User: The target is a DUF5615 family PIN-like protein from Pseudomonadota.

Target sequence: MKPPLLVNENFPAPALKRLRAAGFDVVAVTENMPGASDRVVLERARELGRWLVTFDRDYGELVFLHELQPPPAIVFIRQAPVPPDAPAEWLTSLLSDPALQAGYFITLGSKTIRRRALPQVA

Starting antibody Fv, heavy (HC) and light (LC) chains each numbered sequentially: VH: EVQLQQSGAEIVRSGASVKLSCAASGFDVTLNVMHWVKQRPEQGLEWIGWIYDLIDKTAYAPKFQGKATMTADTSSNTAYLQLSRLTSEDTAVYFCNGSRITVSGALERYWGQGTTLTVSS VL: DVLMTQTPLSLPVSLGDQASISCRSSQSLLNSYGKTLLEWYLQKPGQSPKLLIYKVSNRASGVPDRFSGSGSGTDFTLKISRVEAEDLGVYYCFQSSSSPFTFGGGTKLEIK

The predicted pose of the binder on its target:
């Protein structure tokens, strides 16, 4: 699947270029919202209906502990982006899984993929 | 049914370290938040910190920074609290608490039975 | 750190009485995300704490409707409309609006 993505500020530029070349619709915080807080980035991803991609562990805290309304999905990448374009391959591989669906917080590690349903906030 | 089973009572010498465990059934300790709470004899409750392995994050109360180390193990579904350089001030009952917000937004909190730690001189 | 002050420290009652327990915080518990994360617990002798109320006024699952919570800002109240023998023990308020999370000092509900 190719959901619309929003990538956080420290998403590597080589990976962003590779994702776009692969046909993903990607909004980048570095291009559209430089310096935006984690709360603002989360809110914008939700408003735009985009899957948030981040290396920042704070987004999980915002949705699970502070109960902020989540975007359609959050992908937390728990490994260093070496080489800098590697995240594009990781995301392409993750999103090719036919079992993957919206509504999850996904931790994308080097050896494991874990997920938990995002809360519905009333 | 959720159960949090804590390790048995410990008597440990001053200056040593101890590692307390909290094994869960019906509740995944790495997909949910785990808290640790201290209760000294005849005293109230004191929050130590939380660990959330899914998001790779911990938080500690400042007085436990450097004293306590929280970890979690997926394969055994067990959370751990390690306490270092023990003193008589560490003599207490230690509780684990599993915290989950349900899909409907309700808060669930599950408590272990507590582990009594006695620090001897 | 947010100081949580409970009053009274001891509350003697007769069964069937209404009981009211106050919790006051040293700063507002309305956090920067618009949530007031104030909980009430009952701890009976030799037992773990049991959640009664979360987010000020929501009863936890299985908690009788004789328990109610109210308040805002810095002032919070737990009420028990008709005290039963099973309600005796120590009540704690707890805030998770600001790190470090803190408990009140406790209120012992006991028979006159």
């Amino acid at each position: 699947m190719k959901p619309p993505l929003l990538v956080n500020e420290n998403f590597p530029a080589p990976a962003l270029k590779r994702l776009r070349a692969a046909g993903f619709d990607v909004v980048a915080v570095t291009e559209n919202m430089p310096g935006a807080s984690d709360r603002v980035v989360l809110e914008r991803a939700r408003e735009l209906g985009r899957w948030l991609v981040t290396f920042d562990r704070d987004y999980g805290e915002l949705v699970f502990l502070h109960e902020l309304q989540p975007p359609p999905a959050i992908v937390f990448i728990r490994q260093a982006p070496v080489p800098p374009d590697a995240p594009a391959e990781w995301l392409t591989s993750l999103l090719s899984d036919p079992a993957l669906q919206a509504g999850y917080f996904i931790t994308l590690g080097s050896k494991t993929i874990r997920r938990r349903a995002l809360p519905q906030v009333a | 049914e959720v159960q949090l089973q804590q390790s048995g009572a410990e008597i440990v010498r001053s200056g040593a370290s101890v590692k307390l465990s909290c094994a869960a059934s019906g509740f995944d300790v790495t997909l949910n938040v785990m808290h640790w709470v201290k209760q000294r004899p005849e005293q109230g409750l004191e929050w130590i910190g939380w660990i959330y392995d899914l998001i790779d994050k911990t938080a500690y109360a400042p007085k436990f920074q450097g004293k306590a180390t929280m970890t979690a193990d997926t394969s055994s579904n067990t959370a751990y609290l390690q306490l270092s350089r023990l003193t008589s001030e560490d003599t207490a009952v230690y509780f684990c608490n599993g915290s989950r917000i349900t899909v409907s937004g309700a808060l669930e909190r599950y408590w272990g039975q507590g582990t009594t730690l006695t620090v001897s001189s | 750190d947010v100081l949580m002050t409970q009053t009274p420290l001891s509350l003697p009652v007769s069964l069937g009485d209404q009981a009211s327990i106050s919790c006051r915080s040293s700063q507002s518990l309305l956090n920067s995300y618009g949530k007031t994360l104030l909980e009430w617990y009952l701890q009976k002798p030799g037992q773990s704490p049991k959640l009664l109320i979360y987010k000020v006024s929501n009863r936890a699952s299985g908690v009788p409707d004789r328990f109610s919570g109210s308040g805002s800002g810095t002032d919070f109240t737990l009420k028990i409309s008709r005290v039963e023998a099973e309600d005796l023990g120590v009540y704690y308020c707890f805030q998770s609006s600001s790190s470090p999370f803190t408990f009140g000092g406790g209120t012992k509900l006991e028979i006159k």

Model: All structures and binding effects here are model predictions, and experiments might show something different.

User: HC D56, in CDR-H2, forms salt bridges with target R57 and R78 and lies against F76. What does D56I do?

Model: Predicted affinity falls, so the starting design remains the template. Isoleucine keeps a backbone hydrogen bond to target R57 and touches R78, but the salt bridges are gone. This basic patch probably prefers an acidic partner.

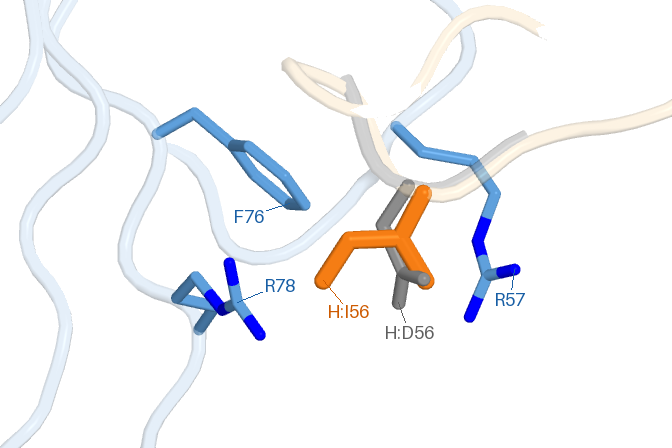
HC D56I beside target R57, F76 and R78, with the old side chain gray, the new one orange and target residues blue. In every panel, a dashed line is a polar contact in that particular model; only those that persist from model to model count as bonds in the text.

User: LC K35, in CDR-L1, rests against target E67. How about K35I?

Model: It scores below the template. Isoleucine still touches target E67, but losing a positive charge near that acid may be the cost.

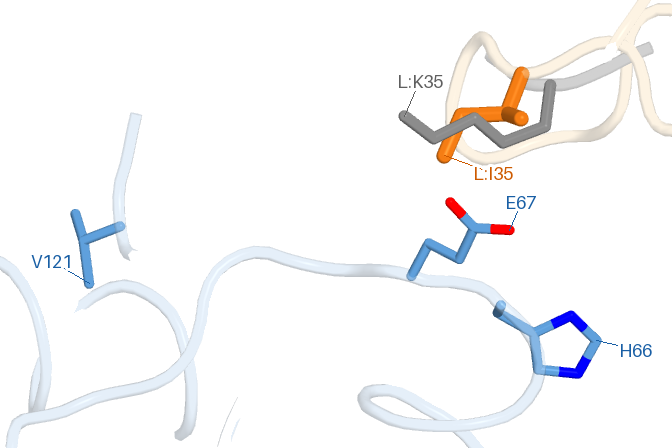
LC K35I with target H66, E67 and V121.

User: HC D53 pairs with target R114, and its backbone hydrogen-bonds to R78 and R114. And D53E?

Model: It is predicted to be tolerated, with no clear gain, so the template stands. Glutamate forms salt bridges with both target arginines while losing the backbone bond to R114. Either acid seems to serve.

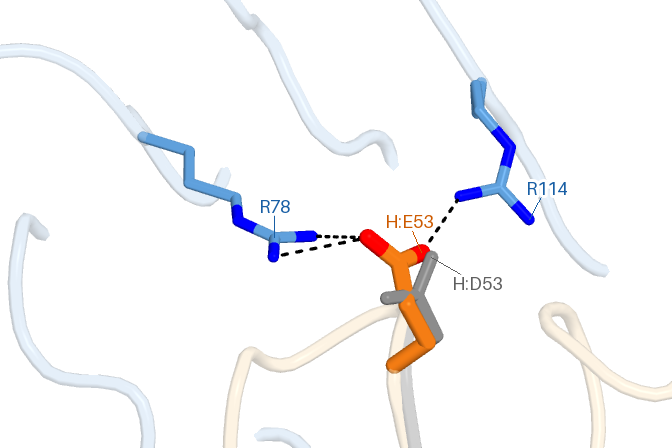
HC D53E with target R78 and R114.

User: The next mutant combines HC N32F and L54W. N32 grazes target R116, while L54 sits against F105, R114 and R116.

Model: The pair is predicted to be severely damaging, and no reliable complex emerges. The bulky rings may crowd the interface, though neither can be blamed individually.

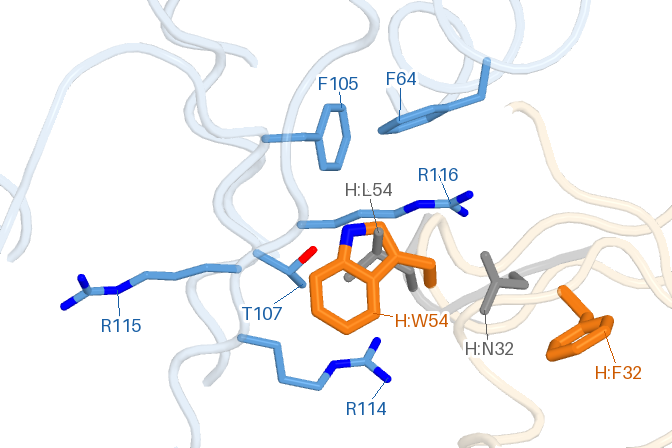
HC L54W and N32F with target F64, F105, T107 and R114 to R116.

User: What about HC L31F with G105E? L31 touches target R114 and bonds to R116 through its backbone; G105 only brushes Q120.

Model: This mutant comes out far behind in the prediction. Its placement is too uncertain for contacts to explain why, although both mutations add bulk.

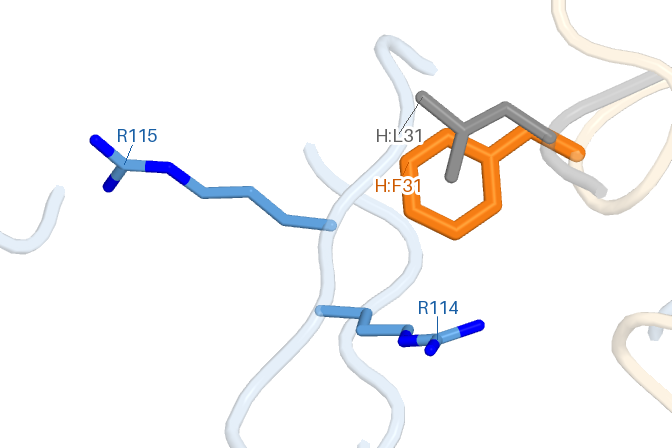
HC L31F with target R114 and R115.

User: Now HC L54N, at the leucine against target F105, R114 and R116, plus LC L37I, where contact with target L65 and E67 is faint.

Model: Predicted affinity falls sharply, with no dependable binding mode. A polar residue may suit the surface at target F105 poorly, but the LC mutation could also contribute.

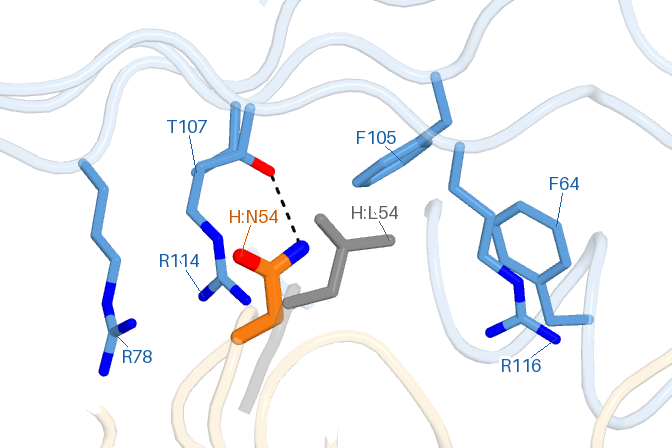
HC L54N with target F64, R78, F105, T107, R114 and R116.

User: HC T30 hydrogen-bonds to target R114. What happens with T30Y?

Model: The predicted effect is negative. Tyrosine lies against target R114 and bonds to R78 instead, while HC D53 loses its salt bridge to R114. The ring plausibly disturbs that pairing.

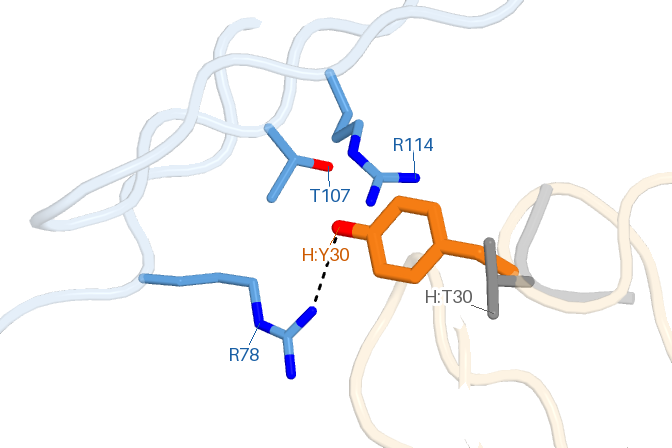
HC T30Y with target R78, T107 and R114.

User: Suppose HC D53E, at the acid facing target R114, joins S99K and A106G in CDR-H3, where neither original residue makes steady contact.

Model: This mutant comes out ahead in the prediction and becomes the template. HC K99 forms a salt bridge with target E67 and a hydrogen bond to the L65 backbone. HC E53 keeps the R114 pairing, and G106 makes no lasting contact. Since D53E alone looks neutral, the lysine is the likeliest contributor, though it is not tested separately.

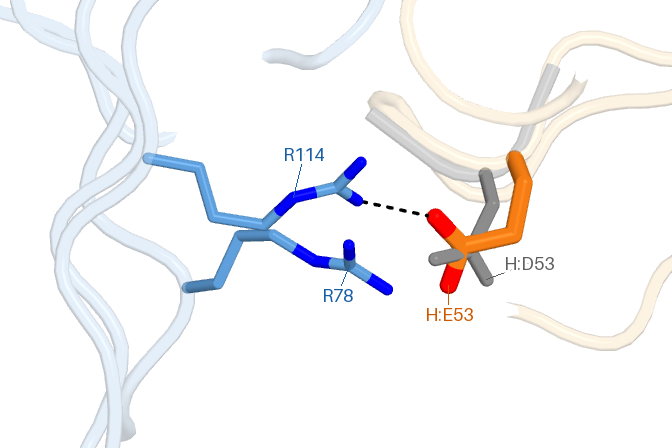
HC D53E with target R78 and R114.

User: HC I101 touches target E67 and P119, with a backbone bond to R116. How does I101L fare?

Model: Predicted affinity rises, and the mutation is carried forward. Leucine retains those contacts and also reaches target F64, perhaps because it branches farther from the backbone.

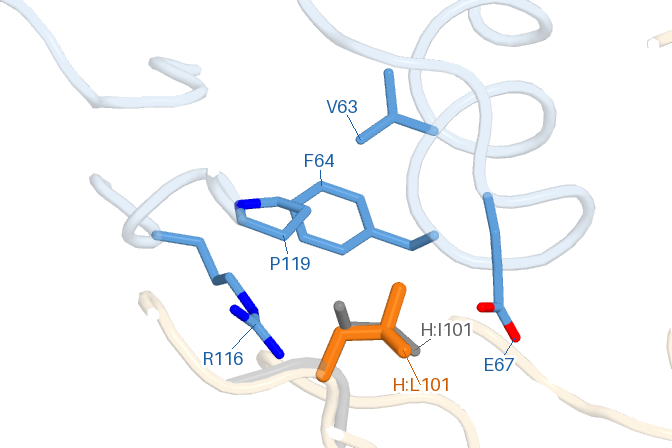
HC I101L with target V63, F64, E67, R116 and P119.

User: Next is HC W50R with T102Y. W50 lies against target E61 and L65; T102 skims P119 and Q120.

Model: It scores far below the template. HC R50 hardly reaches target E61 or L65, and Y102 adds no firm contact. Losing the broad tryptophan ring is a plausible cause, with no salt bridge to compensate, but the two effects cannot be separated.

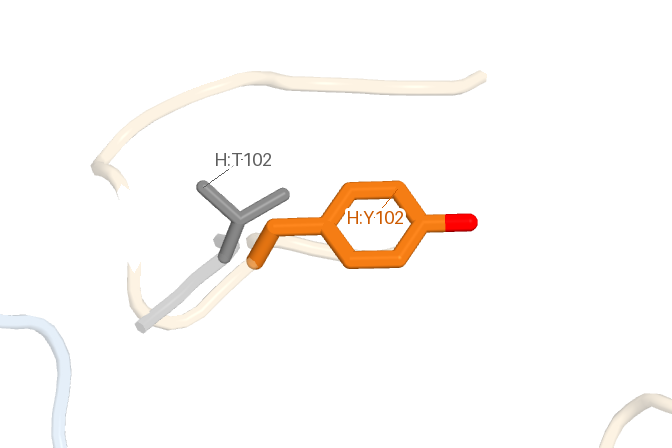
HC T102Y, with no target residue near enough to draw.

User: HC Y52 and L101 both touch target F64. What if Y52F accompanies the reversion L101I?

Model: The predicted effect is neutral, and neither is kept. HC F52 still meets target F64, whereas I101 loses it. The tyrosine hydroxyl looks dispensable, and removing it might offset the reversion.

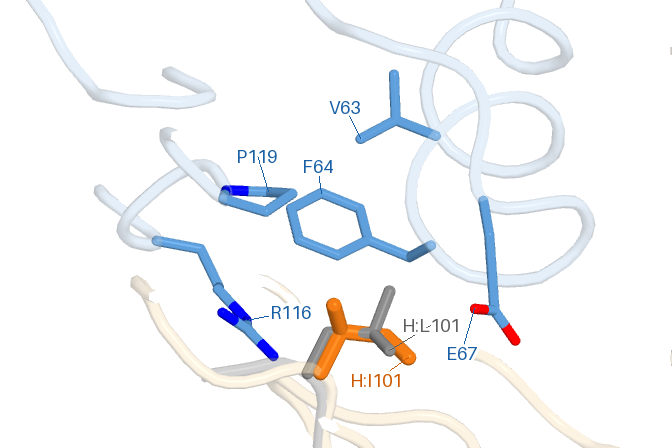
HC L101I with target V63, F64, E67, R116 and P119.

User: And HC Y52K alone, replacing that ring against target F64?

Model: Predicted affinity falls steeply, and the complex cannot be placed with confidence. A positive charge beside target F64 and near R116 is probably unwelcome.

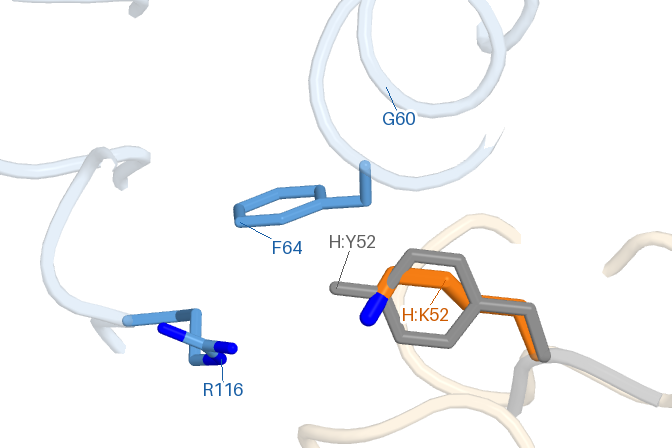
HC Y52K with target G60, F64 and R116.

User: Consider HC D56Y, L101R and V103A together. D56 pairs with target R78, L101 touches F64, E67 and P119, and V103 bonds backbone to backbone with Q120.

Model: The predicted effect is strongly negative, leaving no trustworthy structure. Removing the acid and adding a charge beside target F64 could both hurt, but the cause is unresolved.

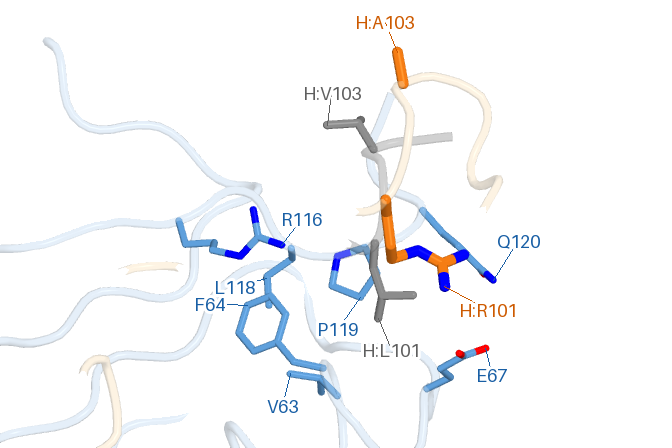
HC L101R and V103A with target V63, F64, E67, R116 and L118 to Q120.

User: What about HC Y52L with R100K? Y52 rests on target F64, and R100 just grazes R116.

Model: The pair is predicted to be advantageous and becomes the template. HC L52 keeps the contact with target F64, which HC V33 and L54 now reach too, while K100 remains peripheral. A smaller nonpolar residue may let its neighbors close in, though R100K could share the credit.

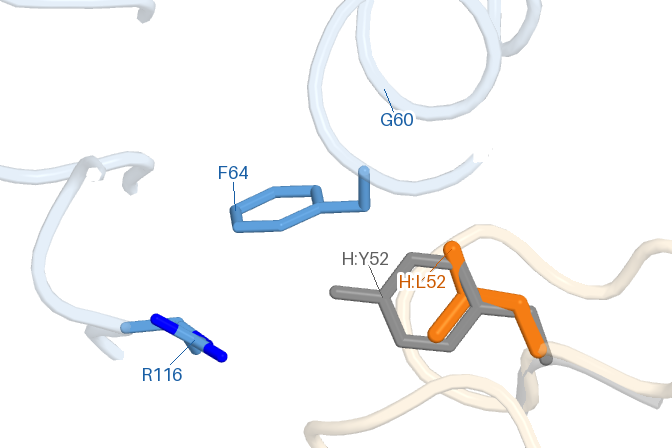
HC Y52L with target G60, F64 and R116.

User: Then HC E53Y, L54F and K99N? E53 pairs with target R114, K99 pairs with E67, and L54 touches F64, F105, T107 and R116.

Model: This mutant comes out far behind in the prediction. Both salt bridges vanish. HC F54 keeps much of the packing but loses target T107, and HC V33 and L52 part from F64. Lost charge pairing and crowding may both matter.

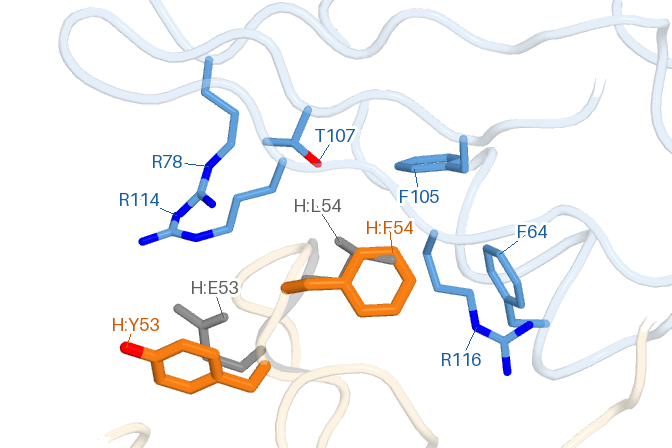
HC L54F and E53Y with target F64, R78, F105, T107, R114 and R116.

User: HC L101 sits among target F64, E67 and P119, its backbone bonded to R116. What does L101W do?

Model: It scores far below the template. Tryptophan loses target F64 and the R116 bond, and the hydrogen bonds from HC K99 to target L65 and HC V103 to target Q120 also disappear. The ring seems too large and probably displaces CDR-H3.

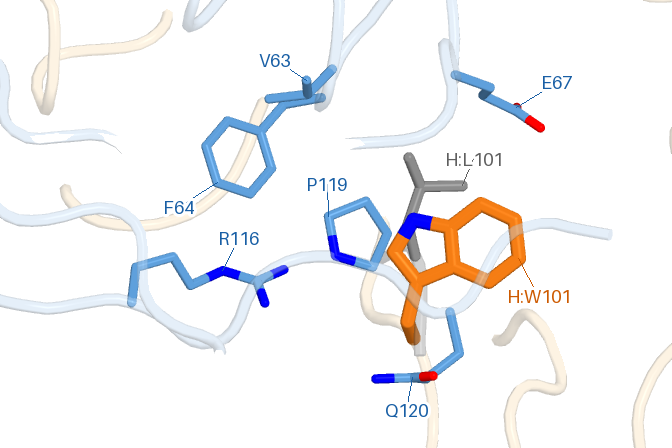
HC L101W with target V63, F64, E67, R116, P119 and Q120.

User: Which design is best overall?

Model: The template carrying HC Y52L, D53E, S99K, R100K, I101L and A106G scores far above the start, with a confidently modelled interface.

Its sequence is: VH: EVQLQQSGAEIVRSGASVKLSCAASGFDVTLNVMHWVKQRPEQGLEWIGWILELIDKTAYAPKFQGKATMTADTSSNTAYLQLSRLTSEDTAVYFCNGKKLTVSGGLERYWGQGTTLTVSS VL: DVLMTQTPLSLPVSLGDQASISCRSSQSLLNSYGKTLLEWYLQKPGQSPKLLIYKVSNRASGVPDRFSGSGSGTDFTLKISRVEAEDLGVYYCFQSSSSPFTFGGGTKLEIK

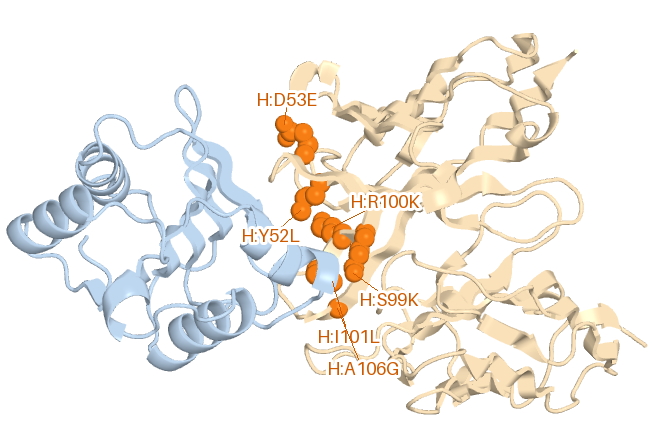
The final complex, with the target pale blue, the binder pale orange and mutated side chains as orange spheres.

User: What does this target want from a binder?

Model: The predictions favor a snug nonpolar center around target F64, L65 and F105, supplied by HC V33, W50, I55 and leucines at 52, 54 and 101. Around it they favor matched charges: acids at HC 53 and 56 toward target R114, R57 and R78, HC K57 toward target D58 and E61, and HC K99 and LC K55 toward target E67, with LC K35 retained. LC Y33 covers target L62, H66 and L68. Several of these, including HC V33, I55 and K57 and LC Y33 and K55, are never mutated, so their roles rest on modelled contacts alone.

The predictions argue against removing the acid at HC 56, placing lysine at HC 52, or putting large rings at HC 30 or 101. Replacing HC W50 or L54 also looks risky, although that evidence comes only from combined mutations.